Client: The target is a helix-turn-helix transcriptional regulator from Bacillaceae: MECYVNTWIDKRGYKKKWLADQLGVSDNVFSRWVNGRSIPSLENALRLAAILECRVEDLWKLSK

The starting nanobody, numbered sequentially along its chain, is: QVQLAESGGGLVQAGGSLRLSCAASGRTDSIFLMGWFRQAPGKERDFVAGIGVKTGSTYYADSVKGRFTITRDNYKNTLYLQMDSLKPEDTAVYYCKGIEFFKEQLSVSIVWGQGTLVTVSS

Structure prediction before any mutation:
Amino acid sequence: MECYVNTWIDKRGYKKKWLADQLGVSDNVFSRWVNGRSIPSLENALRLAAILECRVEDLWKLSK
Amino acid sequence: QVQLAESGGGLVQAGGSLRLSCAASGRTDSIFLMGWFRQAPGKERDFVAGIGVKTGSTYYADSVKGRFTITRDNYKNTLYLQMDSLKPEDTAVYYCKGIEFFKEQLSVSIVWGQGTLVTVSS
């Protein structure tokens, strides 16, 4: 699975700590999502995609 | 539905101050994110300042840290941005953003205000 969350955060100009705060997760949990070491719940994936104004499929893509 | 209305923009000399307001109306009990963004002519919209809805923590872009202060009046559902020591590079249209989360429906609504122009002359 390929993760593009950092790309979209930079594109939208958000602060990672602010996003983590908005989603109610720790900086460590959020960092693990961004680094591809864990996957958010479906709810948090939908919330993050909405905040970044993109689709969930833009943030996480299955590897071939 | 939630509506956001910005006010307080205008023309000011460098070194001056302005206070922006973002009034939220309608169903405001579902708002989870409120923050300030700005867009200078020919540039992309950039984050300026945000507040943690649950924690009250404040977050600032590096370019405005120490000069801008974000606050929220929960009673009036109003977000404020106090802008001090303004510079010409702060010239932009400033937007308020809100996000509503409807937990039971797993739905999200993004709301932008109309924008308020801030012009800082040298």

Consultant: Every structure and binding effect discussed here is computed, not measured.

Client: Up, down, or flat: how does the nanobody mutation T55N affect binding?

Consultant: Flat, by prediction. In the binder's CDR2, Thr55 touches and hydrogen-bonds to target Asp21, whereas asparagine bonds to that residue's backbone. The pose shifts, bringing binder Ser57 and Tyr59 new contacts while the framework's Phe37 and Phe47 lose some. These changes may cancel out, and the starting design remains the template.

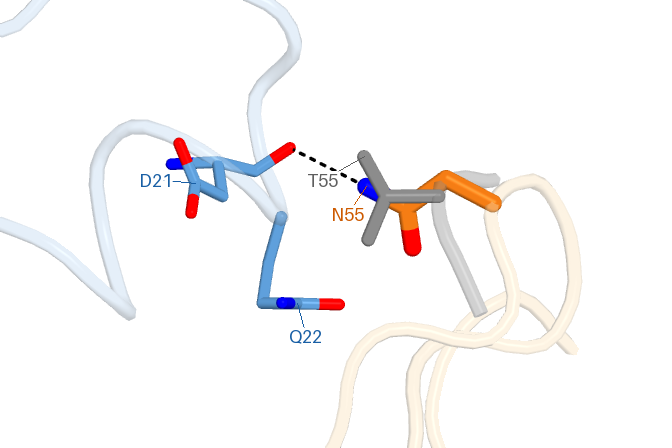
T55N near target Asp21 and Gln22, with the old binder overlaid on the new pose, the old side chain gray, the new one orange and target residues blue. These views use one predicted model apiece and draw its polar contacts as dashes; some don't hold up in repeat predictions, and the text doesn't count them.

Client: True or false: G50L makes the nanobody a weaker binder.

Consultant: False, it is predicted to bind more strongly. Gly50 in CDR2 only grazes target Trp18, while leucine lies against both Tyr14 and Trp18, probably filling a gap beside their rings. The pose shifts too: binder Thr55 and Ser57 gain hydrogen bonds, and Phe37 and Phe47 lose contacts. This mutant becomes the template.

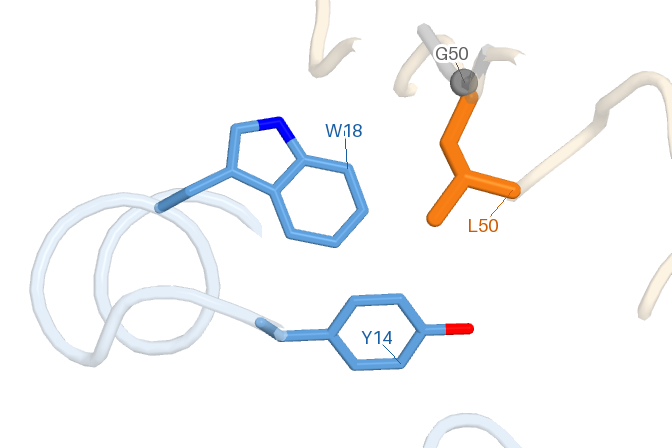
G50L beside target Tyr14 and Trp18, with the old binder overlaid on the new pose.

Client: Real talk, is K97R bad news for binding?

Consultant: No, the prediction is neutral. Lys97 in CDR3 forms a salt bridge with target Glu53, and so does arginine. Either positive side chain seems to serve, so the template keeps lysine.

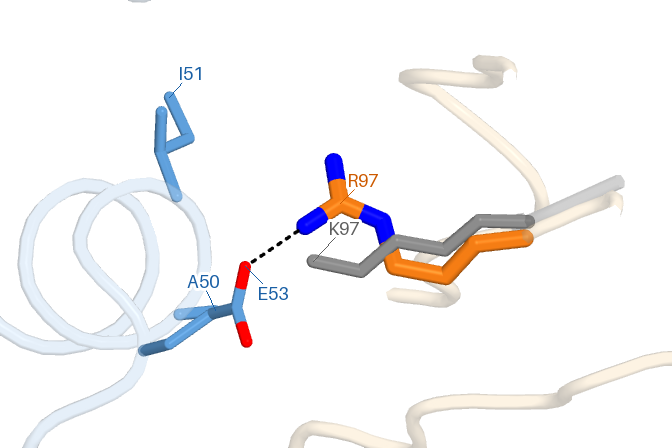
K97R with target Ala50, Ile51 and Glu53.

Client: Does L33V weaken the interaction with the target?

Consultant: No, the modelled interaction tightens. Leu33 in CDR1 contacts target Trp18 and Ile51, and valine keeps both while adding Gln22. Binder Ser57 gains a backbone hydrogen bond to target Trp18, although binder Tyr59 loses its bond to the backbone of target Lys15, and binder Lys103 its salt bridge with target Glu43. The shorter side chain may let this patch sit more snugly. Val33 joins Leu50 in the template.

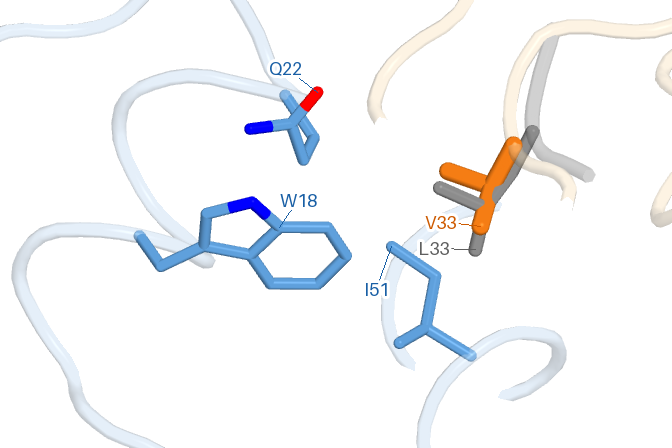
L33V among target Trp18, Gln22 and Ile51.

Client: Up, down, or flat for Y59H?

Consultant: Predicted binding is flat. Like Tyr59 in CDR2, histidine rests against target Tyr14, Lys15 and Trp18 and hydrogen-bonds to the backbone of Gly13. The smaller ring appears to do the same job, and the template is unchanged.

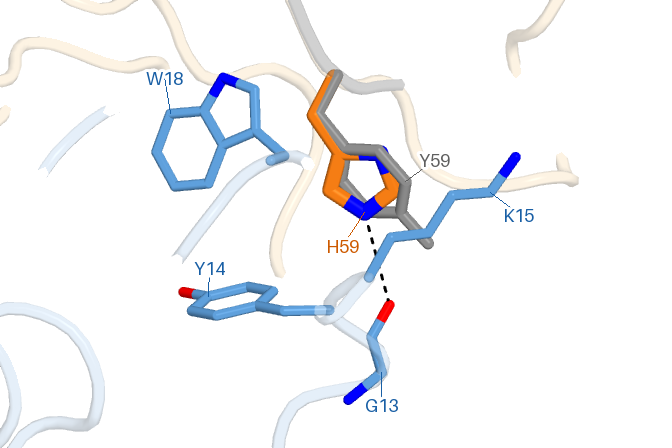
Y59H with target Gly13, Tyr14, Lys15 and Trp18.

Client: True or false: the F101Y mutant is a weaker binder.

Consultant: False; its computed binding barely shifts. Phe101 in CDR3 lies along target Glu43, Leu46 and Arg47. Tyrosine keeps Glu43 and Arg47 but loses Leu46, and its hydroxyl finds no hydrogen bond to the target. Phenylalanine stays.

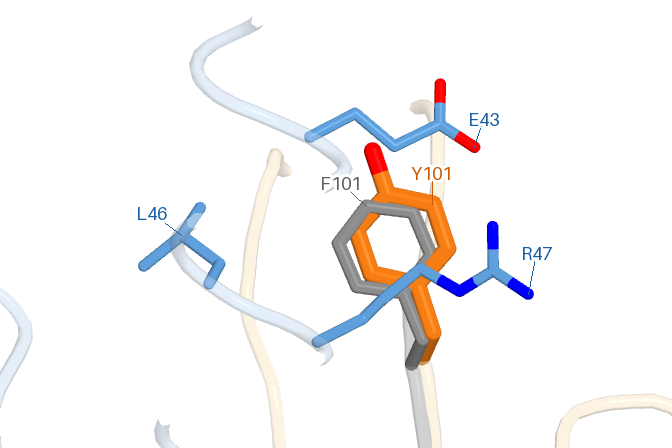
F101Y beside target Glu43, Leu46 and Arg47.

Client: Is Y59L bad news for binding?

Consultant: No, good news: predicted binding rises. Leucine gives up tyrosine's hydrogen bond to the backbone of target Gly13 but still nestles against Tyr14, Lys15 and Trp18. That bond looks dispensable. Leucine may fit this surface better, though the contacts alone don't explain the gain. The template now carries L33V/G50L/Y59L.

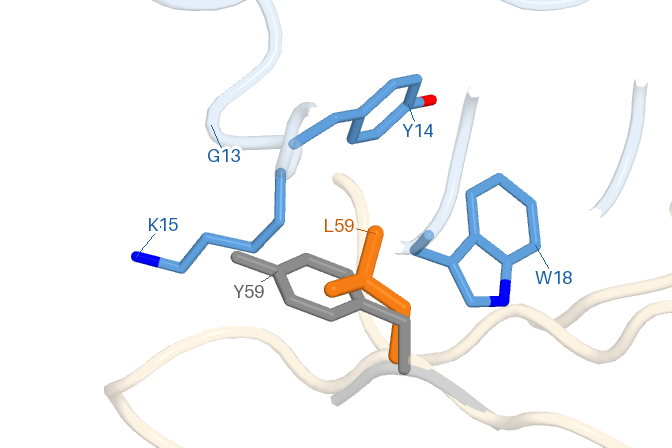
Y59L with target Gly13, Tyr14, Lys15 and Trp18.

Client: Does L50W weaken the interaction?

Consultant: No, the modelled interaction is essentially unaffected. Tryptophan covers target Tyr14 and Trp18 as leucine does and adds a hydrogen bond to Tyr14, but binder Val33 loses touch with target Ile51. There seems to be room for the large ring, with the gain perhaps offset by the loss. Leu50 stays.

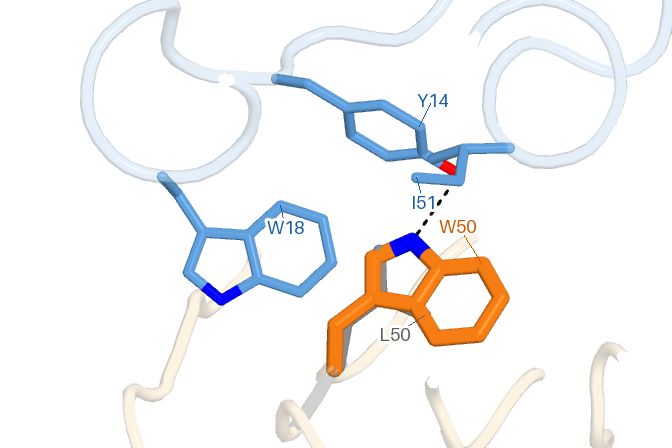
L50W with target Tyr14, Trp18 and Ile51.

Client: Up, down, or flat: what does F101Y do now that the template has Leu59?

Consultant: Flat again in the prediction. Here both rings lean on target Glu43 and Arg47, so the added hydroxyl appears to offer nothing. The template keeps Phe101.

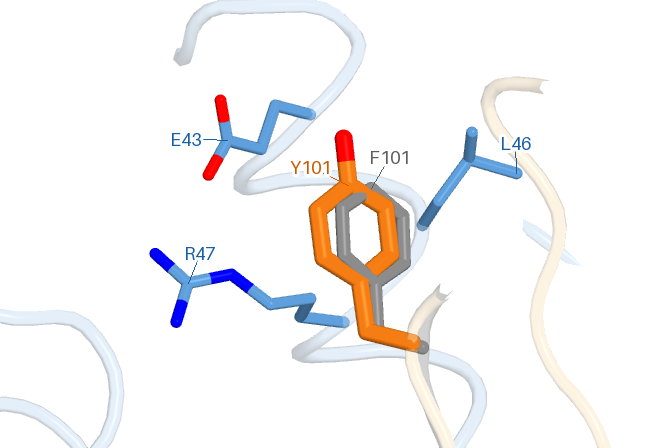
F101Y on the Leu59 template, near target Glu43, Leu46 and Arg47.

Client: True or false: F32V makes the nanobody a weaker binder.

Consultant: True, it is predicted to become far weaker. Phe32 in CDR1 sits against target Arg47 and Ile51, whereas valine makes no lasting contact. Binder Val33 also loses target Gln22, and binder Val108 loses target Leu46, though binder Lys103 now touches target Glu43. Valine is probably too short to span the distance the ring covers. Phe32 stays.

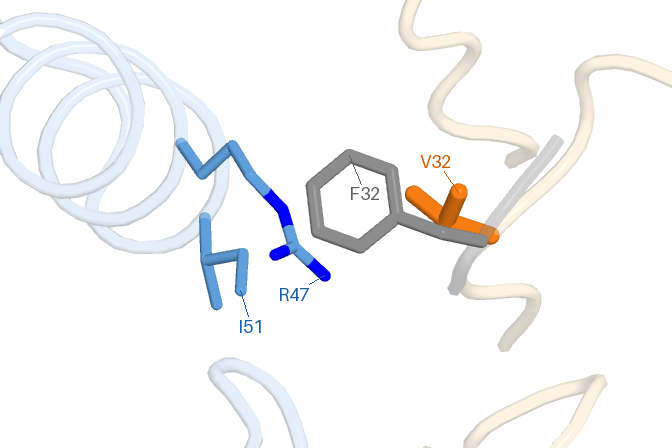
F32V with target Arg47 and Ile51.

Client: Real talk, does S57A hurt binding?

Consultant: No, it's neutral news in the model. Ser57 in CDR2 hydrogen-bonds through its side chain to target Trp18, Asp21 and Gln22. Alanine loses all of that and keeps only the backbone bond to Trp18. The hydroxyl's bonds may be worth little more than those it would make with water. The template retains serine.

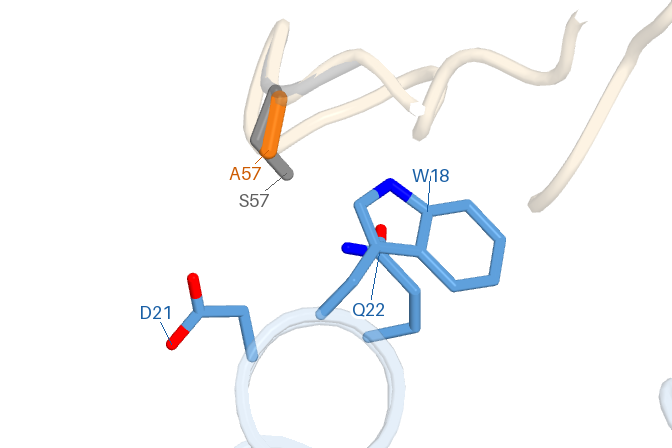
S57A near target Trp18, Asp21 and Gln22.

Client: Does L59I weaken the interaction?

Consultant: No, it is expected to stay essentially the same. Isoleucine meets target Tyr14, Lys15 and Trp18 just as leucine does, suggesting that the position of the branch matters little here. Leu59 remains.

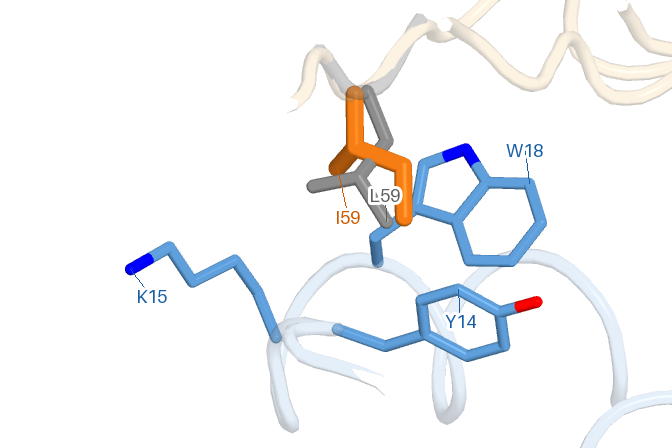
L59I beside target Tyr14, Lys15 and Trp18.

Client: Up, down, or flat: how does the reversion L50G affect binding?

Consultant: Down, and the predicted drop is large. Leucine's contacts with target Tyr14 and Trp18 give way to a faint brush with Trp18. This supports the idea that the binder needs a side chain to fill the space beside those rings, and the template keeps Leu50.

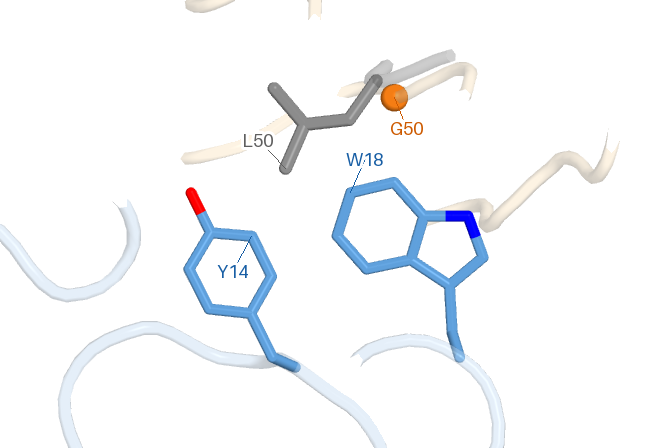
L50G with target Tyr14 and Trp18.

Client: True or false: the F101N mutant binds more weakly.

Consultant: True, computed binding weakens. Asparagine still touches target Arg47 and trades the ring's contact with Glu43 for a hydrogen bond, while binder Val108 gains contact with target Arg47. Since tyrosine is tolerated, a broad ring probably suits the carbon stems of these charged residues better than a small amide does. Phe101 stays.

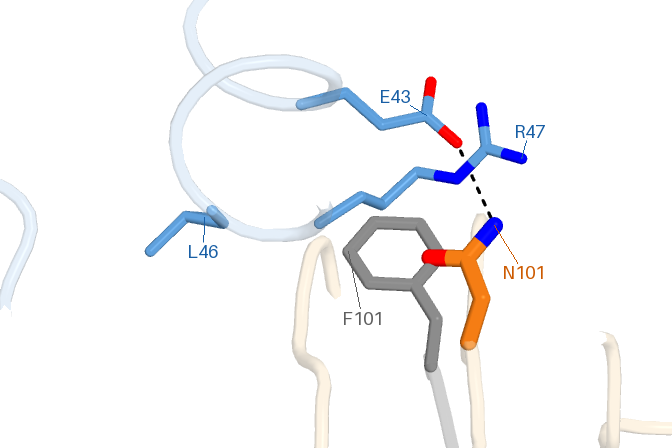
F101N near target Glu43, Leu46 and Arg47.

Client: Is G52V bad news for binding?

Consultant: Yes, predicted binding suffers badly. Gly52 in CDR2 scarcely reaches target Trp18 and Gln22, and valine presses against both. However, binder Thr55 and Ser57 lose their hydrogen bonds to target Gln22, with Thr55 bonding to target Asp21 instead, and binder Val33 loses target Ile51. Valine may crowd a tight spot or strain a backbone shape that favors glycine. The template keeps Gly52.

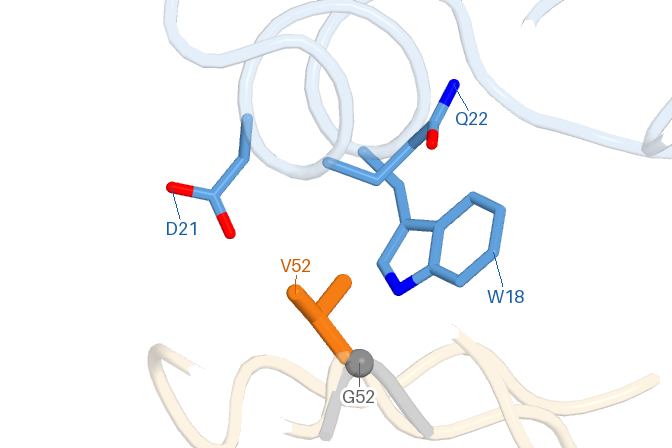
G52V with target Trp18, Asp21 and Gln22.

Client: Does L59M weaken the interaction?

Consultant: No, the computed interaction hardly changes. Methionine preserves leucine's contacts with target Tyr14, Lys15 and Trp18. Leucine, isoleucine and methionine fare alike, so a medium-sized nonpolar side chain seems to matter more than its exact shape. Leu59 stays.

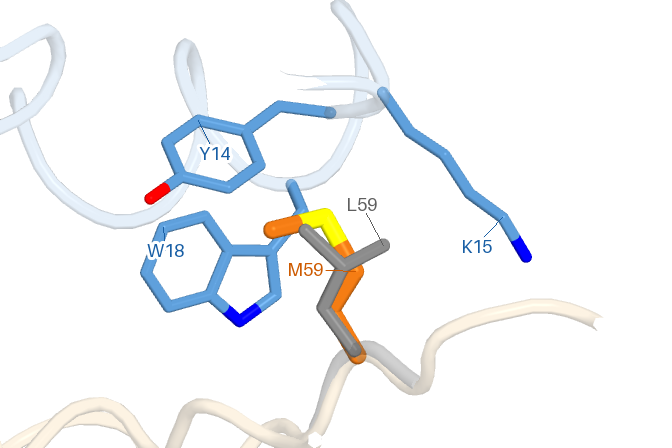
L59M beside target Tyr14, Lys15 and Trp18.

Client: Up, down, or flat for V33N?

Consultant: Sharply down, by prediction. Valine touches target Trp18, Gln22 and Ile51. Asparagine keeps Trp18 and hydrogen-bonds to Gln22 but loses Ile51, and binder Thr55 loses its own bond to target Gln22. Placing an amide between hydrophobic residues likely costs more than the new bond repays. Val33 remains in the template.

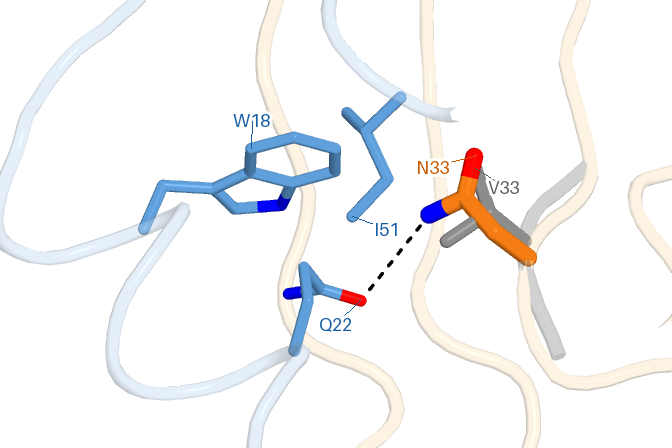
V33N among target Trp18, Gln22 and Ile51.

Client: True or false: L50A makes the nanobody a weaker binder.

Consultant: True, it is predicted to be weaker. Alanine reaches target Trp18 but, unlike leucine, misses Tyr14. The loss is milder than with glycine, as expected if a methyl group partly fills a space that leucine or tryptophan occupies more fully. Leu50 stays.

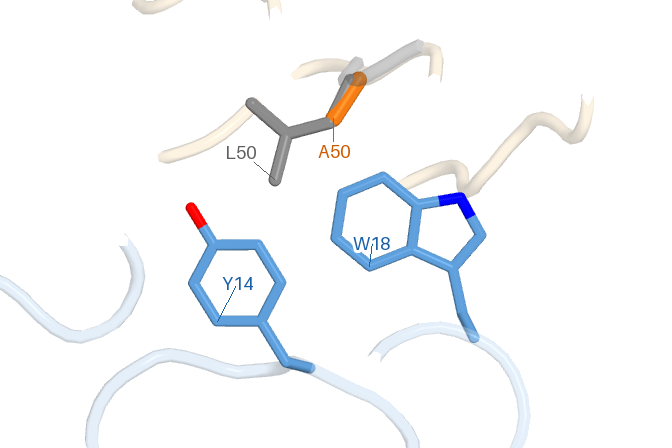
L50A with target Tyr14 and Trp18.

Client: Real talk, is T58N bad news for binding?

Consultant: No, the modelled effect is neutral. At this CDR2 position, both threonine and asparagine only skim target Trp18, which probably explains why the swap matters so little. Binder Phe101 picks up a contact with target Leu46 without evident benefit, and the template is unchanged.

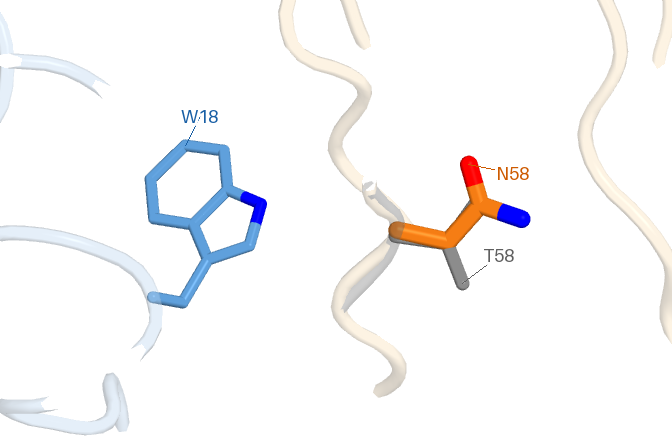
T58N near target Trp18.

Client: Which design comes out best overall?

Consultant: The L33V/G50L/Y59L mutant, which has a confidently modelled interface and is predicted to bind far better than the starting nanobody: QVQLAESGGGLVQAGGSLRLSCAASGRTDSIFVMGWFRQAPGKERDFVALIGVKTGSTLYADSVKGRFTITRDNYKNTLYLQMDSLKPEDTAVYYCKGIEFFKEQLSVSIVWGQGTLVTVSS

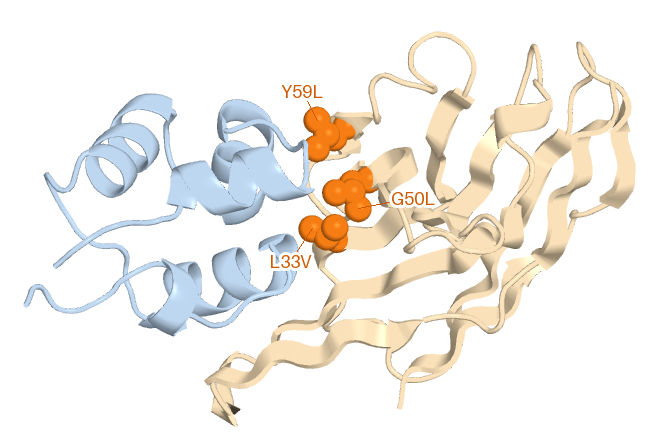
The whole final complex, with the target pale blue, the binder pale orange and the side chains changed by L33V/G50L/Y59L as orange spheres.

Client: What does this target want from a binder?

Consultant: The predictions favor nonpolar cover around target Tyr14 and Trp18. That means a substantial side chain at binder position 50, either leucine or tryptophan, and leucine, isoleucine or methionine at 59 in preference to tyrosine or histidine. At binder position 33 they favor compact, hydrophobic valine, set among target Trp18, Gln22 and Ile51. Around target Arg47 they favor aromatic rings on the binder: phenylalanine at 32, and phenylalanine or tyrosine at 101.

Lysine or arginine at binder position 97 pairs with target Glu53. Binder Phe47, Ile99 and Val108 add further nonpolar contacts, though no mutant tests them. Individual hydrogen bonds appear less decisive, since those from the side chains of binder Ser57 and Tyr59 can go without a predicted penalty.

The changes to avoid in the binder are shrinking position 50 to alanine or glycine, replacing the ring at 32 with valine, and putting asparagine at 33 or 101. Nor is every glycine a gap to fill: the predictions reward added bulk at 50 but strongly favor glycine over valine at 52.